Editing an antibody against biotin carboxylase

The target is biotin carboxylase, possibly just one domain of it: MAEDVRAEMVSTVFQVVVSAGDEVKQGDTLVILESMKMEIPVIAEEPGRVTSIDVKVGDVIQQGDLIAVIS

The starting binder is an antibody Fv: VH: QVQLVQSGAEVKKPGASVKVSCKASGYIFENSLIHWVRQAPGQRLEWMGWISIDNGVTRYSQKFQDRVTITRDTSTTTAYMELSSLRSEDTAVYYCALNVKLGMQLWIGIWGQGTMVTVSS VL: DIVMTQSPDSLAVSLGERATINCKSSQSLLQPNIGKNSLAWYQQKPGQPPNLLIYWASNRASGVPDRFSGSGSGTDFTLTISSLQAEDVAVYYCHQLRFSSYTFGGGTKVEIK

Here is the predicted structure of the unmutated complex.
């Protein structure tokens, strides 16, 4: 079953840690966002394979925007 | 195996600019950042900024943002750091560095050999 | 901005003895959603670039001998060298990665007594 990983707040994509095709475990960091000068890791909630990364370093994203898909 | 090779030592006068190059060879993962960090003699490491090799997006330390410019050349996989309006306190070794992925997080882990920049009248 | 403070500034330790280096941050380095601290330790030998020793406050990087250990959480962190070797003479830095204006500690010089 696919997990859609979405932004929880307005933020800037600071780093992209994984690539499409990577295997991840629960709690693995997918991307790092920046909000209010703090780095905020976005983690996988379930184990799986990263099927897409939908953001790039520097993107400004809104709450609800798709970051990654894990299946 | 990734290596970072920097340009040679430089001697500059106050008020001049310096541009240091950092050539990456080997495999670089997608969305890699090249950081610039300097170290004056006997002083701590100071982060200056980073550039994304892939798309050229930069971030600068507030201390240096008015004087530093970081650029890259994708065809040669080379980053550049230019520091303008040099002062004697800018005498330092300037390092470029790449992130490594450890424990599913990015850490500054691969360092160039350093470039000594001496600013003297 | 975040301040990283190391102590002591220098220490001299006999071969085979324990060296202890402290690092204090002005703000917590704990990532709440991960439960891990965004704190790294670096070793810099004379004339060389820094070398990553410890990530996530306590995890040894590849190839780092097990005499190096990191501990602590929140604002207080410790690097321990359990049995100092001659090749461990270096300056050691802590480095925080929770805040986007990255900062290093002032360094601790370790020497052979």

The site on the target includes strand residues such as Phe14, Gln15, Ile32, Glu34, Glu39 and Pro41, with loops around Val17, Lys37 and Val57. Binder residues are labelled heavy or light and numbered sequentially along each chain. All structures and binding effects here are computed, not measured. Each trial edits the reference, meaning the best design so far, and is compared with it.

Trial 1. Heavy asparagine 31 to glycine edits a CDR-H1 residue that rests against target Val16. The change is predicted to impair binding. Glycine makes no lasting contact with the target, so the lost packing is a likely cause, perhaps along with a floppier loop.

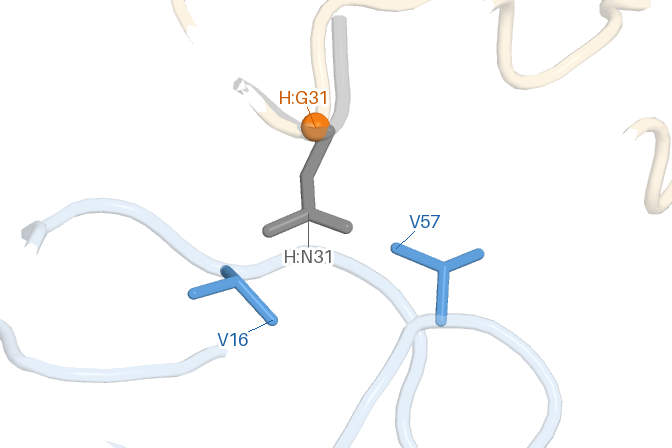
Heavy asparagine 31 to glycine near target Val16 and Val57, with the old side chain gray, the new one orange and target residues blue. Each close-up shows one of several predicted models, with close polar atoms joined by dashes; a bond that most other predictions lack is treated as absent in the text.

Trial 2. In CDR-H2, heavy asparagine 55 to threonine replaces a residue hydrogen-bonded to the backbone of target Val57. Predicted binding is about the same, and asparagine stays. Threonine preserves the bond and adds packing on target Lys56, which suggests that either small polar side chain can do this job.

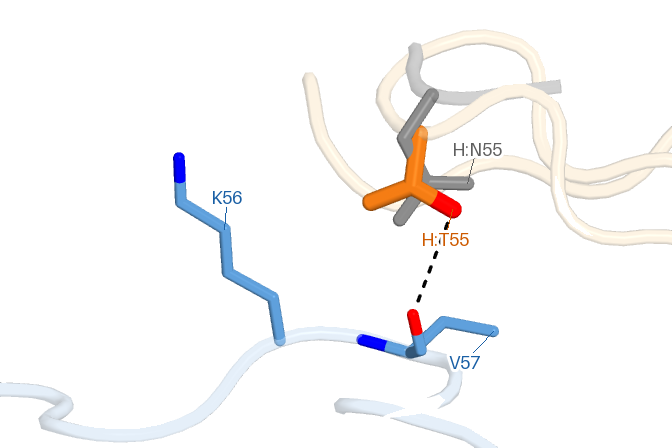
Heavy asparagine 55 to threonine, with target Lys56 and Val57.

Trial 3. Heavy methionine 104, which lies against target Asp28 from CDR-H3, goes to asparagine. This leaves predicted binding essentially unchanged and is not kept. Asparagine touches the same residue, so the contact seems not to need a greasy side chain.

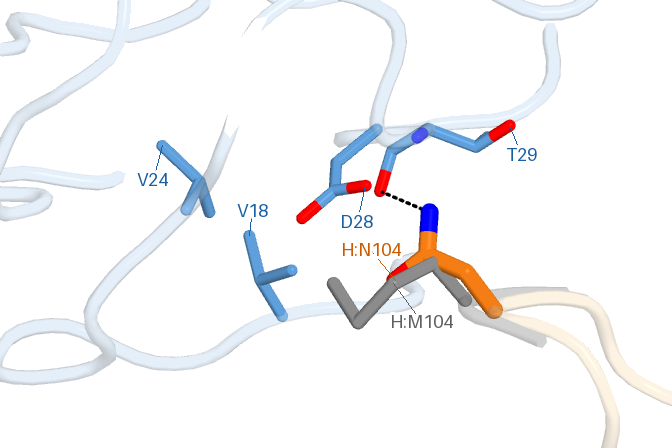
Heavy methionine 104 to asparagine, with target Val18, Val24, Asp28 and Thr29.

Trial 4. Light glutamine 31 to tryptophan puts a large ring where CDR-L1 meets target Pro41. No real change in binding is predicted, and glutamine remains. The ring reaches target Ile32 as well as Pro41, but the extra hydrophobic contact apparently buys little.

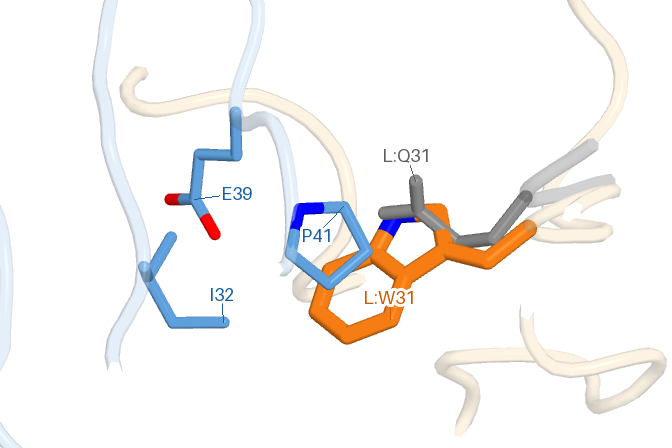
Light glutamine 31 to tryptophan, with target Ile32, Glu39 and Pro41.

Trial 5. Light serine 100 to aspartate alters CDR-L3. The serine packs on target Phe14 and Glu34, and hydrogen-bonds to Glu34 and the backbone of Lys37. The edit is predicted to impair binding. Aspartate touches Lys37 but loses the hydrogen bonds and brings a negative charge close to Glu34. Repulsion and the lost bonds probably both count against it.

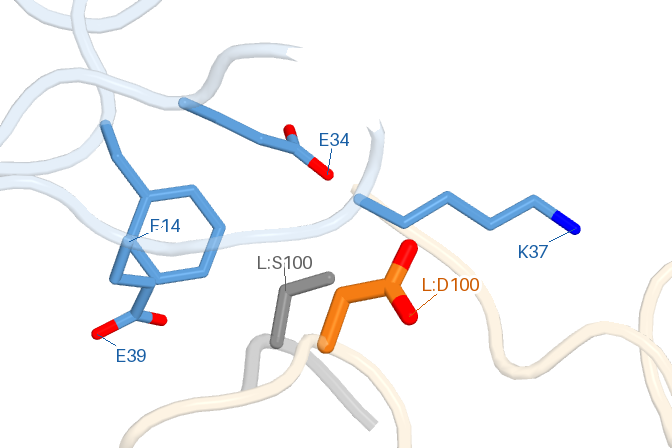
Light serine 100 to aspartate, with target Phe14, Glu34, Lys37 and Glu39.

Trial 6. Heavy arginine 59 to phenylalanine replaces a CDR-H2 residue that packs on target Phe14 and forms a salt bridge with Glu34. The swap is predicted to improve binding and becomes the reference. Phenylalanine keeps the Phe14 contact without the salt bridge. Light Ser100 also loses its bond to target Glu34, and light Tyr102 its packing on target Phe14. A contact tally would not explain this gain, but a ring may suit Phe14 better than a flexible, charged chain.

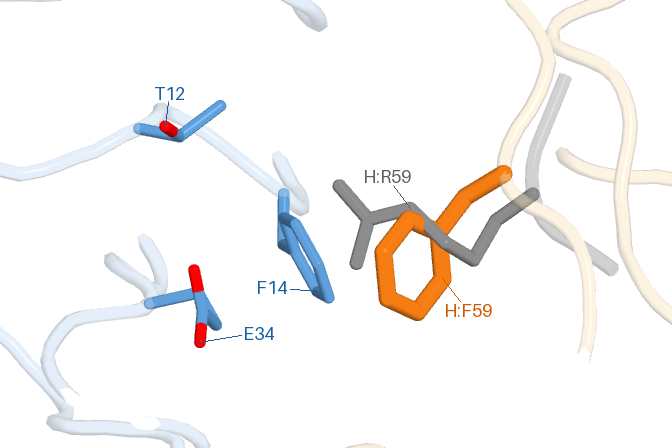
Heavy arginine 59 to phenylalanine, with target Thr12, Phe14 and Glu34.

Trial 7. Heavy phenylalanine 59 to glycine is paired with light isoleucine 34 to methionine in CDR-L1. The old residues touch target Phe14 and Pro41, respectively. Together the edits are predicted to impair binding severely. Methionine reaches target Pro41 and Ile43, while glycine has no stable contact and heavy Ser52 leaves target Val57. Heavy Leu33 and light Tyr102 pick up packing on target Phe14, evidently without compensating. The missing ring is the likelier cause, though the pairing prevents a firm assignment.

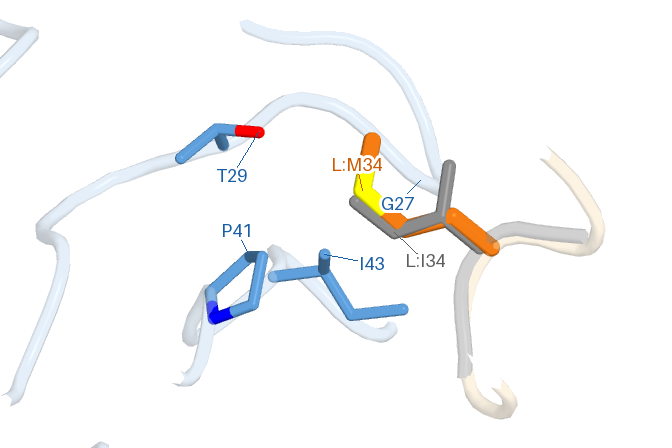
Light isoleucine 34 to methionine, with target Gly27, Thr29, Pro41 and Ile43.

Trial 8. Heavy lysine 101 to arginine keeps a positive charge in CDR-H3. In the reference, the lysine hydrogen-bonds to the backbone of target Val17, but lacks the salt bridge to Asp22 it had at the start. Arginine is predicted to improve binding and is carried forward. It holds the backbone bond, packs on Val17 and restores the bridge, while heavy Phe29 also meets target Val17. Its broad guanidinium group probably serves the backbone and the acid together more easily than lysine's single amine.

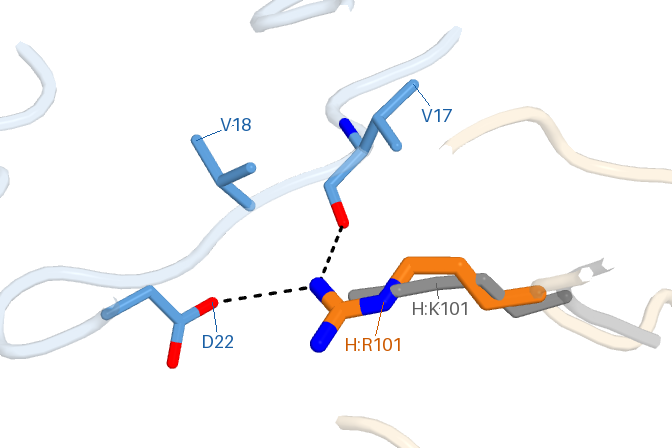
Heavy lysine 101 to arginine, with target Val17, Val18 and Asp22.

Trial 9. Light arginine 98 to alanine trims a CDR-L3 residue whose backbone hydrogen-bonds to the backbone of target Glu39. Binding is predicted to hold steady, and the reference stands. The bond survives, as one might expect when it does not involve the side chain, and light Tyr102 gains a bond to target Gln15.

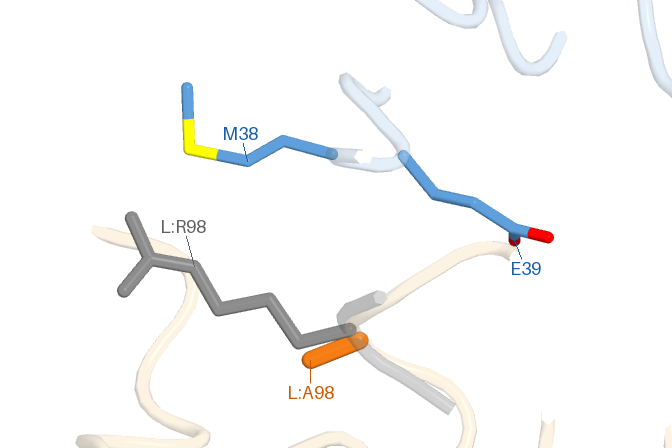
Light arginine 98 to alanine, with target Met38 and Glu39.

Trial 10. Heavy tryptophan 50 to phenylalanine, in CDR-H2, comes with heavy glutamine 105 to arginine, in CDR-H3. The tryptophan contacts target Phe14 and Val57, and the glutamine contacts Ile32. The pair is predicted to improve binding, and both edits enter the reference. Heavy Arg105 keeps the Ile32 packing and adds a hydrogen bond to target Gln15 and a salt bridge with Glu39. Heavy Phe50 retains only Phe14, while heavy Phe59 now reaches target Thr12 and Gly58. Either the new polar contacts or a better fit among the rings could account for the gain.

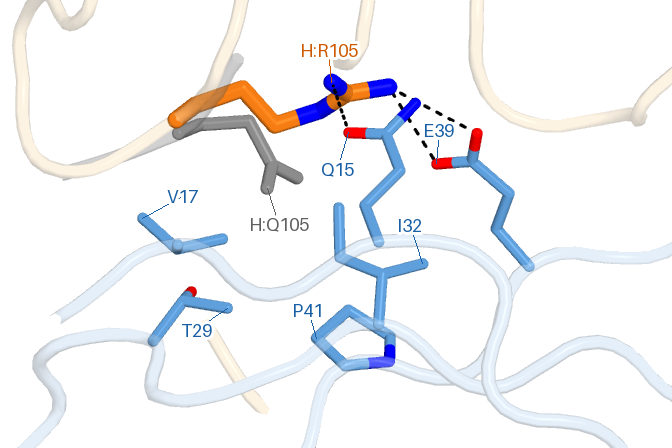
Heavy glutamine 105 to arginine, with target Gln15, Val17, Thr29, Ile32, Glu39 and Pro41.

Trial 11. Heavy leucine 33 to isoleucine reshapes a CDR-H1 side chain lying on target Gln15. The predicted effect on binding is negligible, so leucine stays. Isoleucine, similar in size and character, makes the same contact. Heavy Asn31 gains bonds to target Ser19 and the Val18 backbone, and heavy Phe59 slips off target Gly58, with no evident net benefit.

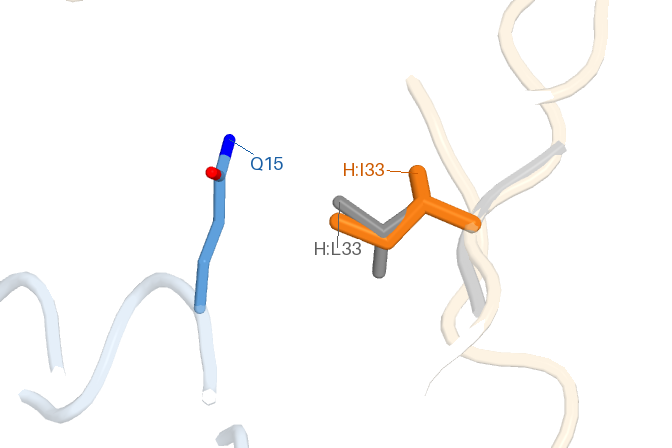
Heavy leucine 33 to isoleucine, with target Gln15.

Trial 12. Heavy leucine 106 to tryptophan and light leucine 97 to tryptophan enlarge both CDR3 loops. The first leucine packs on target Gln15, and the second only grazes Glu39. This combination is predicted to impair binding. Heavy Trp106 packs on target Gln15 and Val17 and forms hydrogen bonds with Gln15 and the Val16 backbone, while light Trp97 just brushes target Gln15 and Glu39. These contacts do not explain the loss, though crowding by either ring might.

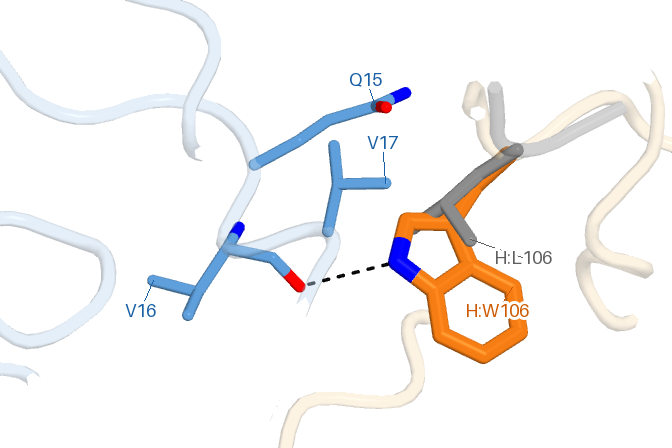
Heavy leucine 106 to tryptophan, with target Gln15, Val16 and Val17.

Trial 13. Heavy phenylalanine 50 to tyrosine accompanies heavy valine 57 to alanine in CDR-H2. The old residues sit against target Phe14 and target Val57, respectively. Predicted binding barely moves, and neither edit is kept. Tyrosine adds a bond to the target's Phe14 backbone, and both new residues touch target Val57. Elsewhere, heavy Leu33, Phe59 and Arg101 lose packing on target Gln15, Gly58 and Val17, respectively, so gains and losses may cancel.

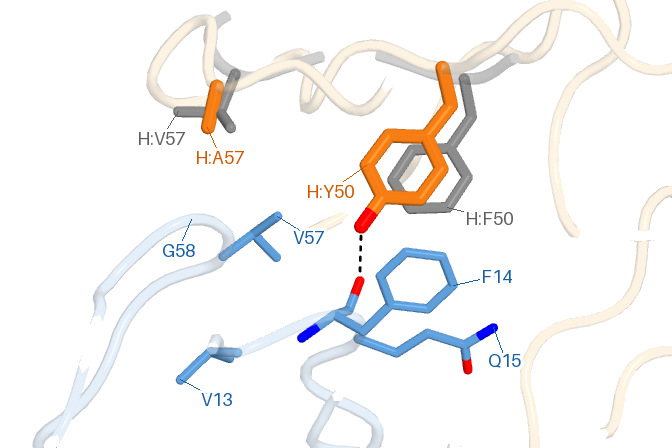
Heavy phenylalanine 50 to tyrosine and heavy valine 57 to alanine, with target Val13, Phe14, Gln15, Val57 and Gly58.

Trial 14. Heavy arginine 105 to glycine removes the side chain that engages target Gln15, Ile32 and Glu39. On its own, this edit is predicted to impair binding. Glycine merely skims target Val17. The arginine therefore appears to contribute, although its charge, hydrogen bonding and packing all vanish at once.

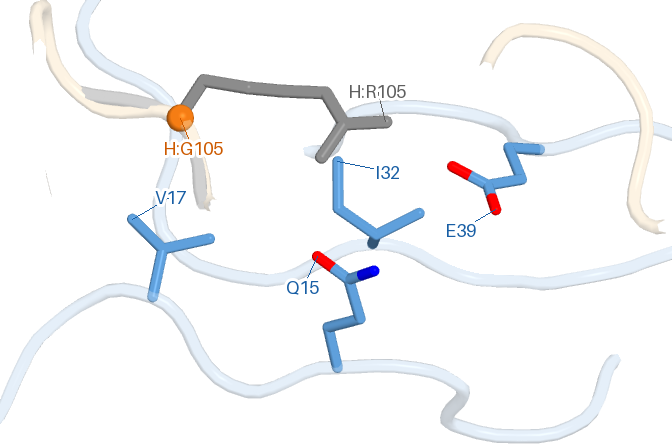
Heavy arginine 105 to glycine, with target Gln15, Val17, Ile32 and Glu39.

Trial 15. Heavy arginine 105 to isoleucine is combined with light arginine 98 to phenylalanine. The heavy arginine contacts target Gln15, Ile32 and Glu39, and the light one pairs backbone to backbone with Glu39. The two edits are predicted to impair binding. Phenylalanine keeps the backbone bond and adds packing on target Met38. Isoleucine still touches target Ile32 but forfeits the hydrogen bond and salt bridge. Read alongside trial 14, this suggests that packing alone is not enough at heavy 105, though the light edit may share the blame.

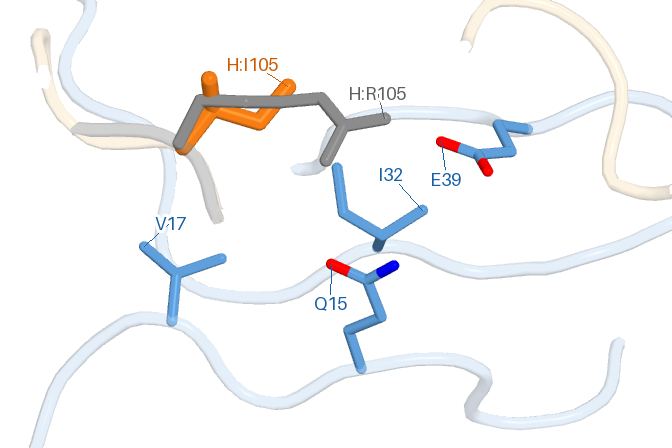
Heavy arginine 105 to isoleucine, with target Gln15, Val17, Ile32 and Glu39.

Trial 16. Heavy arginine 101 to tyrosine comes with light arginine 98 to leucine. The former arginine engages target Val17 and Asp22, and the latter the Glu39 backbone. The pair is predicted to impair binding greatly. Leucine preserves the backbone bond and touches target Met38. Tyrosine packs on target Val17 but loses the bond to its backbone and the Asp22 salt bridge, and new hydrogen bonds from heavy Asn31 and light Gln31 do not make up the difference. Since light 98 tolerates alanine, heavy 101 is the more probable cause, although it is not isolated here.

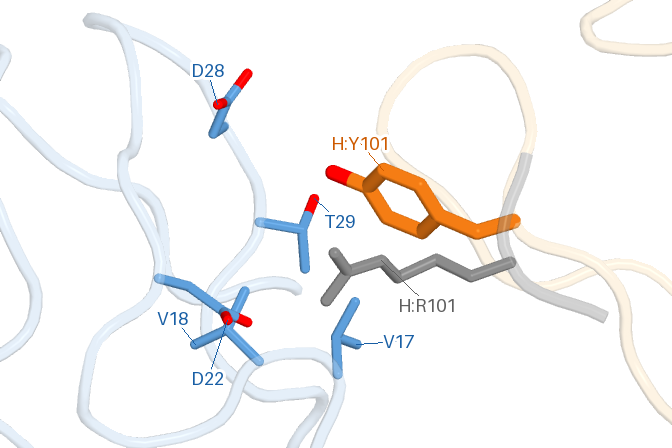
Heavy arginine 101 to tyrosine, with target Val17, Val18, Asp22, Asp28 and Thr29.

The best design overall is the reference from trial 10, carrying heavy Phe50, Phe59, Arg101 and Arg105 with an unchanged light chain. It has a confidently modelled interface and is predicted to bind far better than the start.

Its sequence is: VH: QVQLVQSGAEVKKPGASVKVSCKASGYIFENSLIHWVRQAPGQRLEWMGFISIDNGVTFYSQKFQDRVTITRDTSTTTAYMELSSLRSEDTAVYYCALNVRLGMRLWIGIWGQGTMVTVSS VL: DIVMTQSPDSLAVSLGERATINCKSSQSLLQPNIGKNSLAWYQQKPGQPPNLLIYWASNRASGVPDRFSGSGSGTDFTLTISSLQAEDVAVYYCHQLRFSSYTFGGGTKVEIK

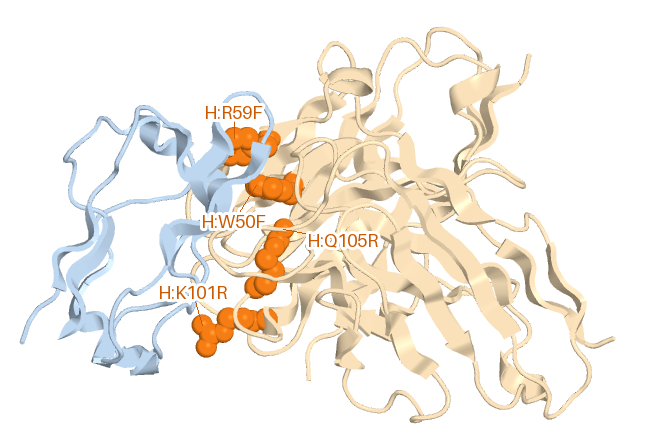
The whole final complex, with the target pale blue, the binder pale orange and side chains that differ from the start as orange spheres.

Against this target, the predictions favor aromatic packing around Phe14 and positive charge facing Asp22 and Glu39. Phenylalanine at heavy 59 is preferred even to an arginine that forms a salt bridge, with another ring alongside at heavy 50. Arginine is favored at heavy 101, where it spans the target's Val17 backbone and Asp22, and at heavy 105, where it links Gln15, Ile32 and Glu39. CDR-L3 supplies backbone bonds to target Lys37 and Glu39, with a small, neutral serine suiting light 100.

Heavy 33, 55 and 104 and light 31 and 98 accept the single substitutions tried with little predicted effect. The predictions argue against an acid beside target Glu34, glycine at heavy 31 or 105 and probably 59, and tryptophans at heavy 106 and light 97 together. They also discourage trading the CDR-H3 arginines for uncharged side chains that offer packing alone.